The target is the RNA polymerase sigma-70 factor from Prevotellaceae.

Target sequence: MEIAKDIILRMAQGDQSAFETMFRRFYPKVHRFVSLLLKNREDTNDVCQIIFIKVWNKREKFIRIRDFDAYLFILTKYTVINYLSTQRSIPLDIDNLANLYANTSSPYDDVVAKDTQVLIDMVVENMPPQRQAVYRMSREQHLTNEEIAACLGIQKKTVENHLNLALKEIKKTLYLMVFIVWHWV

Starting minibinder sequence: MSIIDILLYLAFVAIFHDDEALMRTVARALRRLFPGNENAERIIRLLFSTPEEAEEILKEEERRRRRR

Structure prediction before any mutation:
């Protein structure tokens, strides 16, 4: 059943009654969908709460939206991914990734380790050229941030920013791959 | 957009519109593409559950994790 366009537009204009109507119709459905992606009831509840806070906070966006279902799907998917990538109960280093897989399915095998490096390479290749250069100089050539700055003719702070953003993008990709392997293979 | 993204989007649409025919299509695709996959079978089970059944599935899974 499609939500009435009138309700979406009234919510976009700040009508709290319209938001409550939308919330009552969609919350059980969003919760059900998020439960397909997460196996933890508390995480499912937390993510759903975050999604609907975002819907309210970004409500003015819906005045021009052509496909609310597609928007809500995209918002939901990325909220789940961001939640998992920032959740402190799933640490970002390699030892803690191994703990995530303990006693849940078959042991982590060589396929996951090989796919991890392929995914890192793809993320790095899609980075802006200067960020890609900074990452490769740091991790493959083992240059210090100061050496990289000198080589590229940029400030050390700029090198630090590029490296931080590169590592953040790589961490998100590793977390997404762990999520996909956990739920699909 | 990966095949997994397409199937997840179709599952999303099926849930929002209560479209059983689309749910069966998604379930068939999941079984064809991921035969014997426990996560695929879990998704199928939840797709055809009521909100109350889904809640019980999630509670049962949480109990199992706590006992391991």
């Amino acid at each position: 059943m499609e939500i009435a366009k009138d309700i979406i537009l009234r919510m976009a204009q700040g009508d709290q009654s319209a938001f409550e109507t939308m919330f009552r119709r969609f919350y059980p459905k969003v919760h059900r969908f998020v439960s397909l992606l997460l196996k933890n009831r508390e995480d499912t509840n937390d993510v759903c709460q975050i999604i609907f806070i975002k819907v309210w906070n970004k409500r003015e966006k819906f005045i021009r939206i052509r496909d609310f279902d597609a928007y809500l799907f995209i918002l939901t998917k990325y909220t789940v991914i961001n939640y998992l990538s920032t959740q402190r109960s799933i640490p970002l280093d390699i030892d803690n990734l191994a703990n995530l897989y303990a006693n849940t399915s078959s042991p982590y095998d060589d396929v996951v380790a090989k796919d991890t490096q392929v995914l890192i390479d793809m993320v790095v290749e899609n980075m802006p050229p200067q960020r890609q250069a900074v990452y490769r100089m740091s991790r493959e050539q083992h240059l210090t941030n100061e050496e990289i700055a000198a080589c590229l003719g940029i400030q050390k702070k700029t090198v630090e920013n590029h490296l931080n953003l590169a590592l953040k993008e790589i961490k998100k990709t590793l977390y997404l791959m762990v999520f996909i392997v956990w739920h699909w293979v | 957009m990966s095949i997994i993204d397409i199937l997840l989007y179709l599952a999303f649409v099926a849930i929002f519109h209560d479209d059983e025919a689309l749910m069966r299509t998604v379930a068939r695709a999941l079984r064809r593409l991921f035969p014997g996959n426990e996560n695929a079978e879990r998704i199928i089970r939840l797709l055809f559950s009521t909100p109350e059944e889904a809640e019980e599935i999630l509670k049962e899974e949480e109990r199992r994790r706590r006992r391991r």

All structures and outcomes here are computed predictions, judged at the binding interface, rather than measurements.

## Candidate 1: F12V and H17W

Think of F12V with H17W, both in the binder's first helix, as a predicted downgrade to binding. Originally, F12 rests against target F33, D69, L72 and F73, while H17 hydrogen-bonds to target D69 and the backbone of target M1. The variant cannot be placed reliably on the target. Valine may underfill the aromatic patch, or tryptophan may fit poorly among histidine's polar partners. The starting design stays.

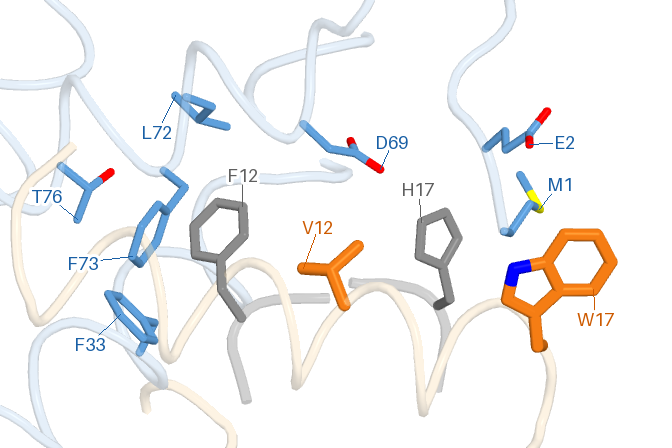
F12V and H17W laid onto the earlier pose, with old side chains gray, new ones orange, and target residues including M1, F33, D69 and F73 blue. Throughout, dashed lines are the polar contacts of just the one model drawn; the text counts only contacts that most of the models share.

## Candidate 2: F16L

Under F16L, in the first helix, predicted binding to the target is improved. Phenylalanine contacts target F26, K29, V30 and L72; leucine, in a shifted pose, contacts F26, K29 and D69. Binder H17 now also rests against target M1, although binder L46 loses its backbone hydrogen bond to target R32. A smaller, still hydrophobic side chain may let the helix settle more comfortably. F16L is carried forward.

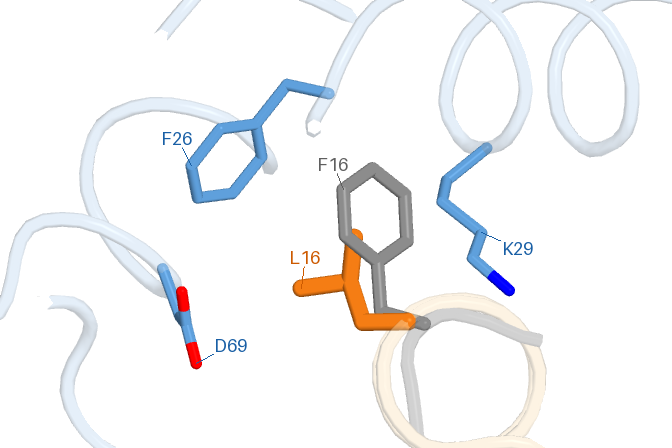
F16L beside target F26, K29 and D69, with the old binder laid onto the new pose.

## Candidate 3: I4V and L8V

I4V and L8V in the first helix give a predicted poorer binder than the best design so far. The pose shifts, and V4 meets target Y101 where I4 had no stable partner. Binder position 8 keeps target F33 but trades L37 for F73. Valine is shorter than either original residue and less favorable in a helix, which may explain the decline, but neither replacement can be blamed alone.

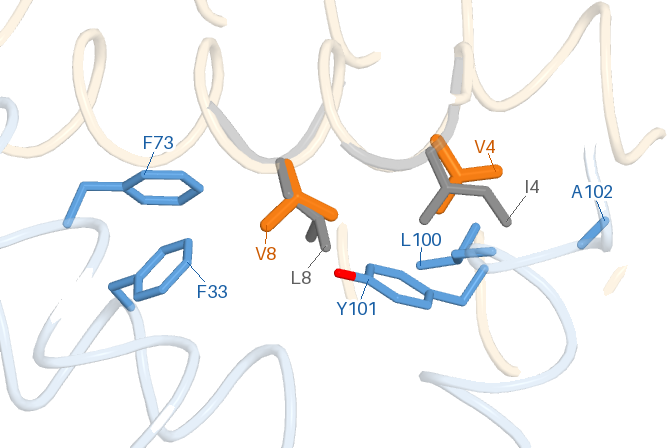
I4V and L8V near target F33, F73 and Y101, with the old binder laid onto the new pose.

## Candidate 4: I15G

I15G, in the first helix, is predicted to weaken binding. Isoleucine lies against target K29, R32 and F33, whereas glycine offers only a backbone hydrogen bond to that arginine. As the pose shifts, binder L47 loses its own bond to target R32. New contacts, including binder Y9 with target A70 and binder F12 with target V30, apparently cannot make up for the missing side chain.

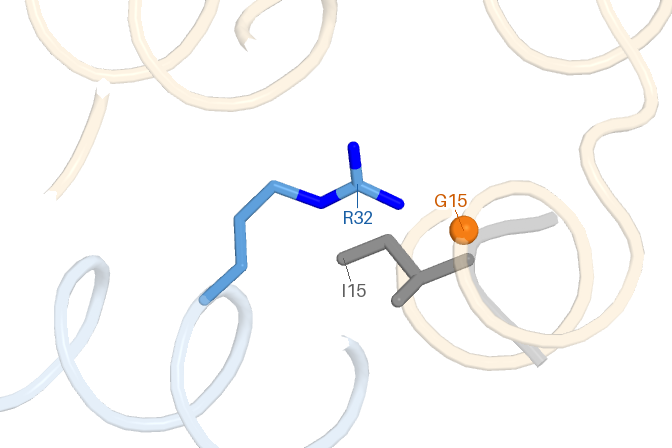
I15G beside target R32, with the old binder laid onto the new pose.

## Candidate 5: S49N and E55I

With S49N in a loop and E55I in the fourth helix, computed affinity declines relative to the best design so far. S49 makes a backbone hydrogen bond to target R32, which N49 only grazes. E55 forms a salt bridge with target R41, while I55 finds no lasting partner. The pose also shifts, costing binder R42 its hydrogen bonds to the backbone of target S35 and L38 and its packing against K39. These indirect losses may matter more than the local ones.

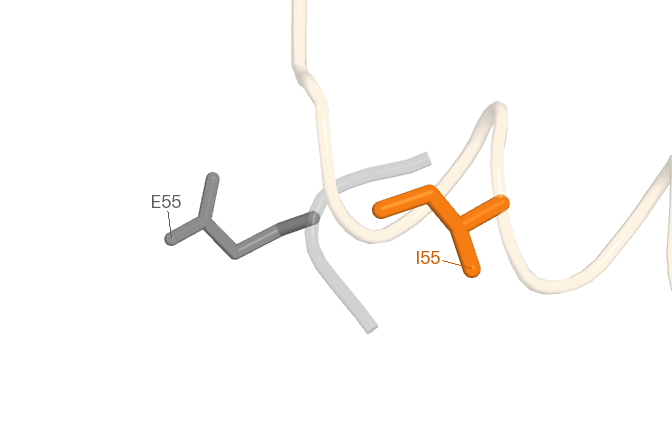
E55I, with the old binder laid onto the new pose.

## Candidate 6: F34L and E55N

The variant with F34L, in the loop after the second helix, and E55N is improved in modelled binding. Both positions give up contact: binder residue 34 leaves target I180 and merely brushes L100, and N55 loses the salt bridge to target R41. In the shifted pose, however, binder M1, I3 and I6 reach target I180, D115 and L119, respectively. The benefit plausibly comes from this repositioning, and the salt bridge appears dispensable. Both replacements are kept.

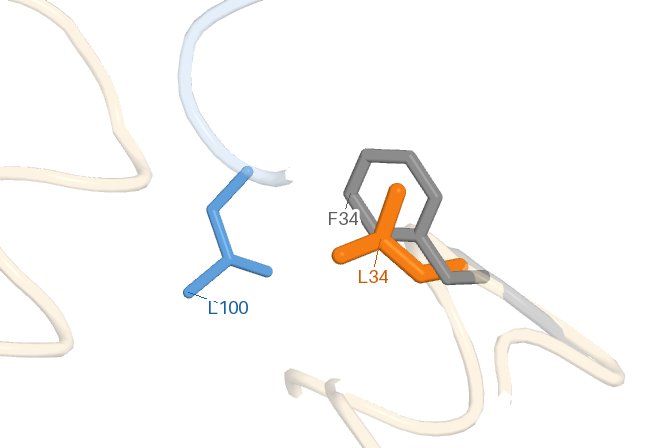
F34L beside target L100, with the old binder laid onto the new pose.

## Candidate 7: L16W

Think of L16W as a large downgrade to predicted binding. Leucine sits against target F26, K29 and D69. Tryptophan reaches target K29, V30, F33, L72 and F73 and adds hydrogen bonds to K29 and D69, but the binder adopts a different pose. The bulky ring probably gains its contacts at the expense of the overall fit.

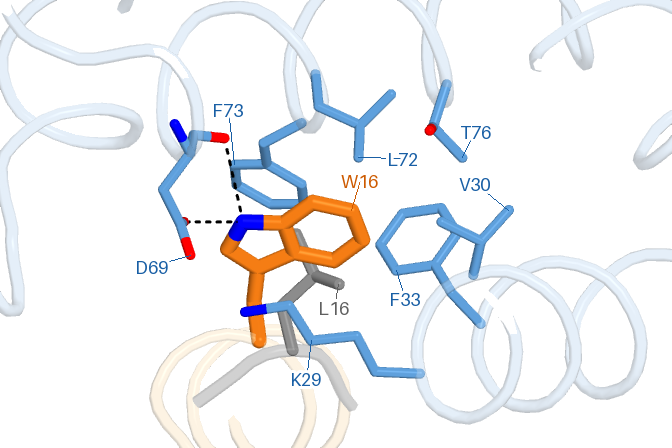
L16W among target K29, V30, F33, D69, L72 and F73.

## Candidate 8: I15F and R65M

Under I15F in the first helix and R65M in the fourth, predicted binding is severely impaired. Beforehand, I15 contacts target K29, R32 and F33, and R65 lies along target K39 and hydrogen-bonds to its backbone. Afterward, no dependable pose emerges. Phenylalanine may crowd its site, and methionine's side chain cannot donate a hydrogen bond, but these effects cannot be separated here.

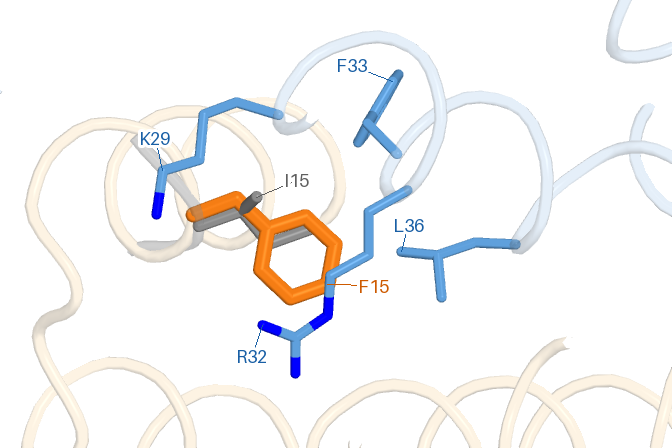
I15F laid onto the earlier pose, near target K29, R32, F33 and L36.

## Candidate 9: I3V and T25S

I3V in the first helix and T25S in the second give a predicted better binder than the best design so far. Each removes a methyl group. V3 still contacts target D115 and L119, though without the backbone hydrogen bond to D115, and S25 retains target M122 and the hydrogen bond to N126. Elsewhere, binder I4 and L34 gain packing against target L100, and binder L10 against target M122. Closer hydrophobic packing may outweigh the hydrogen bonds lost, which include those from binder N39 and S49. Both replacements are carried forward.

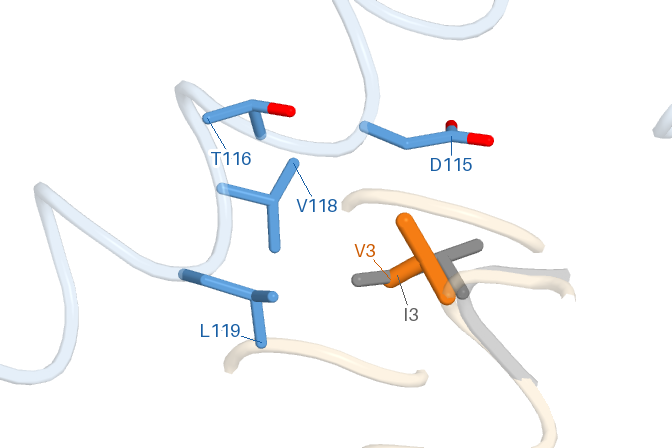
I3V near target D115, T116, V118 and L119.

## Candidate 10: L33V

L33V, in the second helix, is predicted to leave binding essentially unchanged. Leucine only skims target D115, and valine makes similarly faint contact with target T104 and V118, so little seems to be at stake in this exchange. The binder keeps L33.

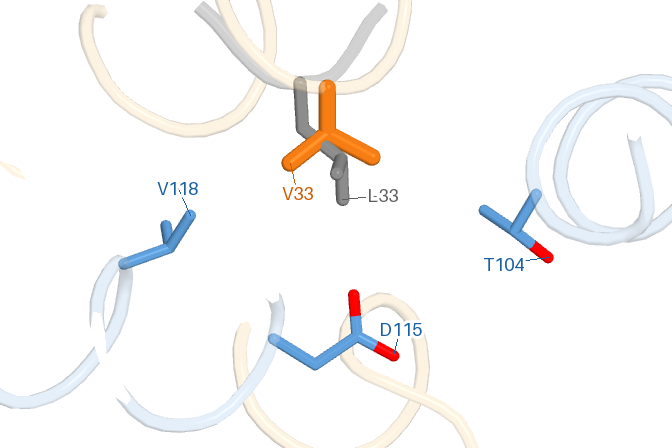
L33V near target T104, D115 and V118.

## Candidate 11: E61N

With E61N in the fourth helix, computed affinity falls far below that of the best design so far. Glutamate lies against target K39, whereas asparagine hydrogen-bonds to its backbone. Binder S49 and E62 gain contacts, but binder R32 loses its salt bridge to target D121, and binder N39 its hydrogen bond to target N99. These losses, perhaps with the removal of negative charge near the lysine, may account for the drop.

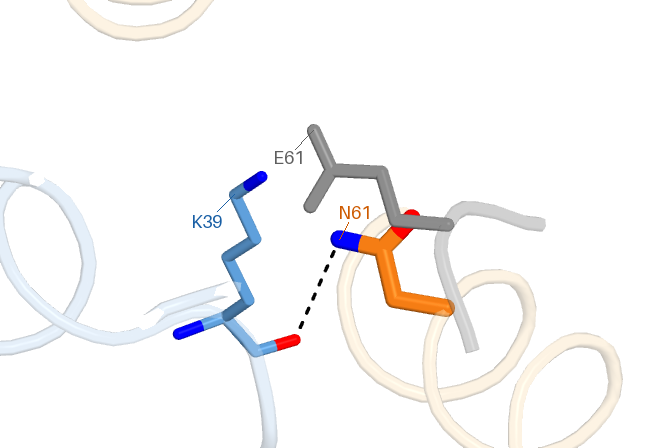
E61N beside target K39.

## Candidate 12: I4V and R42K

The variant with I4V in the first helix and R42K in the third is greatly impaired in modelled binding. I4 now contacts target L100 and Y101, and valine holds neither. R42 hydrogen-bonds to the backbone of target S35, L36 and L38; lysine loses these bonds while keeping a positive charge near target K39. Binder N37 and N39 also lose their bonds to target N99. Lysine probably cannot mimic arginine's broad array of donors, though I4V may share the blame.

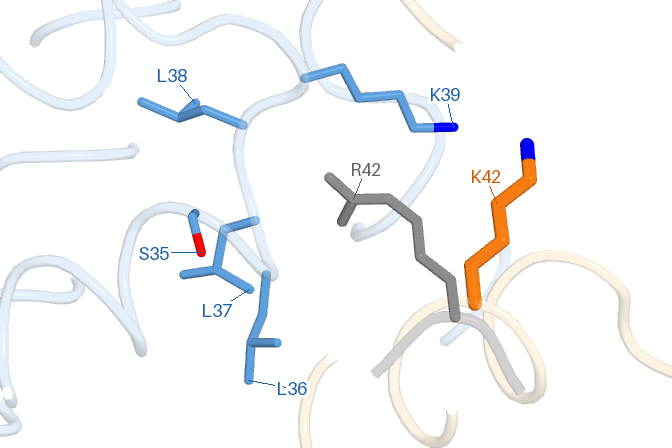
R42K beside target S35, L36, L37, L38 and K39.

## Candidate 13: Y9Q

Think of Y9Q, in the first helix, as a major downgrade to expected binding. Tyrosine spans target A70, F73, L176 and I180, and with glutamine the binder has no reliable placement. A flexible, polar amide is presumably a poor substitute for an aromatic ring on this nonpolar surface.

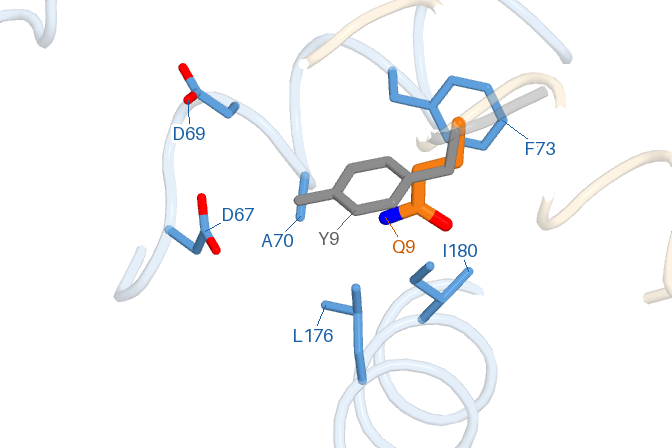
Y9Q laid onto the earlier pose, near target A70, F73, L176 and I180.

## Candidate 14: L16G

Under L16G, predicted binding is sharply impaired. Leucine's packing against target F26, K29 and D69 dwindles to a glancing contact with K29. Binder H17 loses its hydrogen bond to target D69, and binder L8 and L47 part from target L37 and L36. Glycine likely leaves a gap and loosens the helix. Together with phenylalanine and tryptophan, it suggests that this site suits a medium-sized side chain.

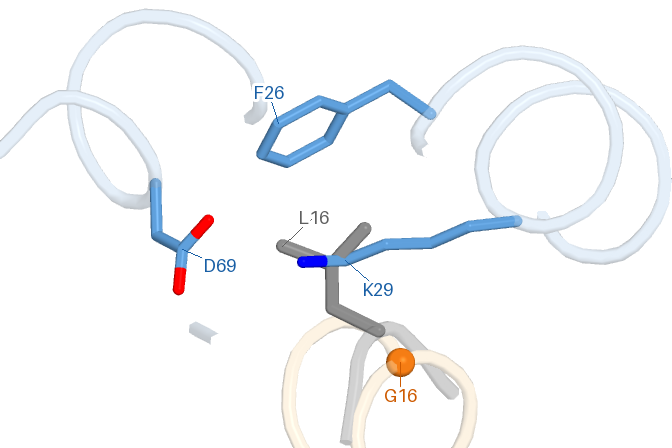
L16G near target F26, K29 and D69.

## Candidate 15: F48L and S49A

F48L, at the end of the third helix, and neighboring S49A give a predicted better binder than the best design so far. Both original residues only graze target R32; A49 still does, and L48 has no consistent contact. Binder I4 and L33 gain target T104 and D115, while binder L47 and E61 lose target L36 and K39. Binder R42's charge is no longer close to that of target K39, which may ease repulsion, but the local contacts do not explain the gain. Both replacements are kept.

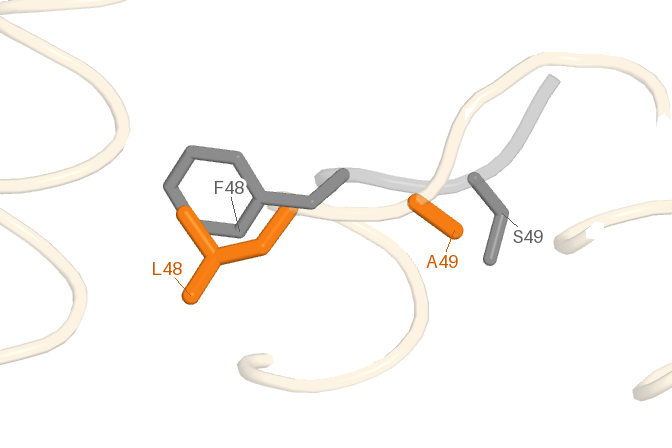
F48L and S49A in the binder.

## The resulting design

Candidate 15 is the best overall, carrying I3V, F16L, T25S, F34L, F48L, S49A and E55N. It is predicted to bind far better than the starting design, with a confidently modelled interface.

Final sequence: MSVIDILLYLAFVAILHDDEALMRSVARALRRLLPGNENAERIIRLLLATPEEANEILKEEERRRRRR

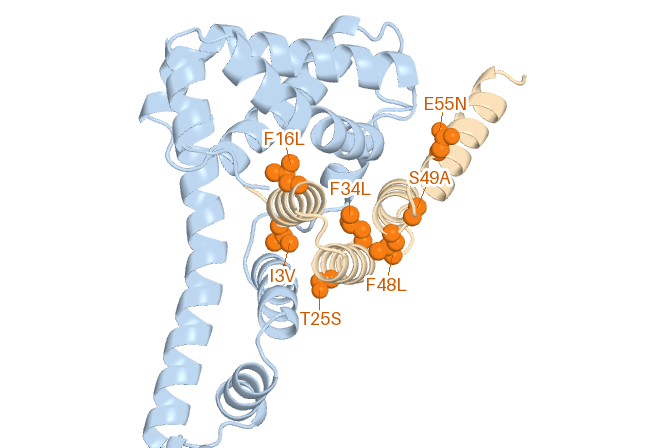
The final complex, with the target pale blue, the binder pale orange, and side chains that differ from the start as orange spheres.

## What the target favors

The predictions favor a largely hydrophobic first helix as the core of the interface. Binder Y9 supplies an aromatic ring against target F73, L176 and I180, and I15 and L16 supply medium-sized aliphatic side chains around target K29. Single replacements support each of these choices. Binder L8 and F12 cover target F33 and F73, and binder I4 reaches target L100 and Y101, though these positions are changed only in pairs. Binder V3, I6, L7 and L10 extend the nonpolar surface across target L119 and M122.

Around this core, the favored models hold polar contacts: binder R42 with the target backbone at S35, L36 and L38, binder H17 and R65 with the backbone of target M1 and K39, and salt bridges from binder D5, D18, R28 and R32 to target K77, K29, E125 and D121, respectively.

The predictions disfavor glycine at binder position 15 or 16, bulky rings at 16, glutamine at 9 and asparagine at 61. Paired replacements also counsel caution with lysine at 42, phenylalanine at 15, and valine at 4, 8 or 12. They favor modest trimming that appears to help the whole binder settle, even when the replaced residue itself makes less contact.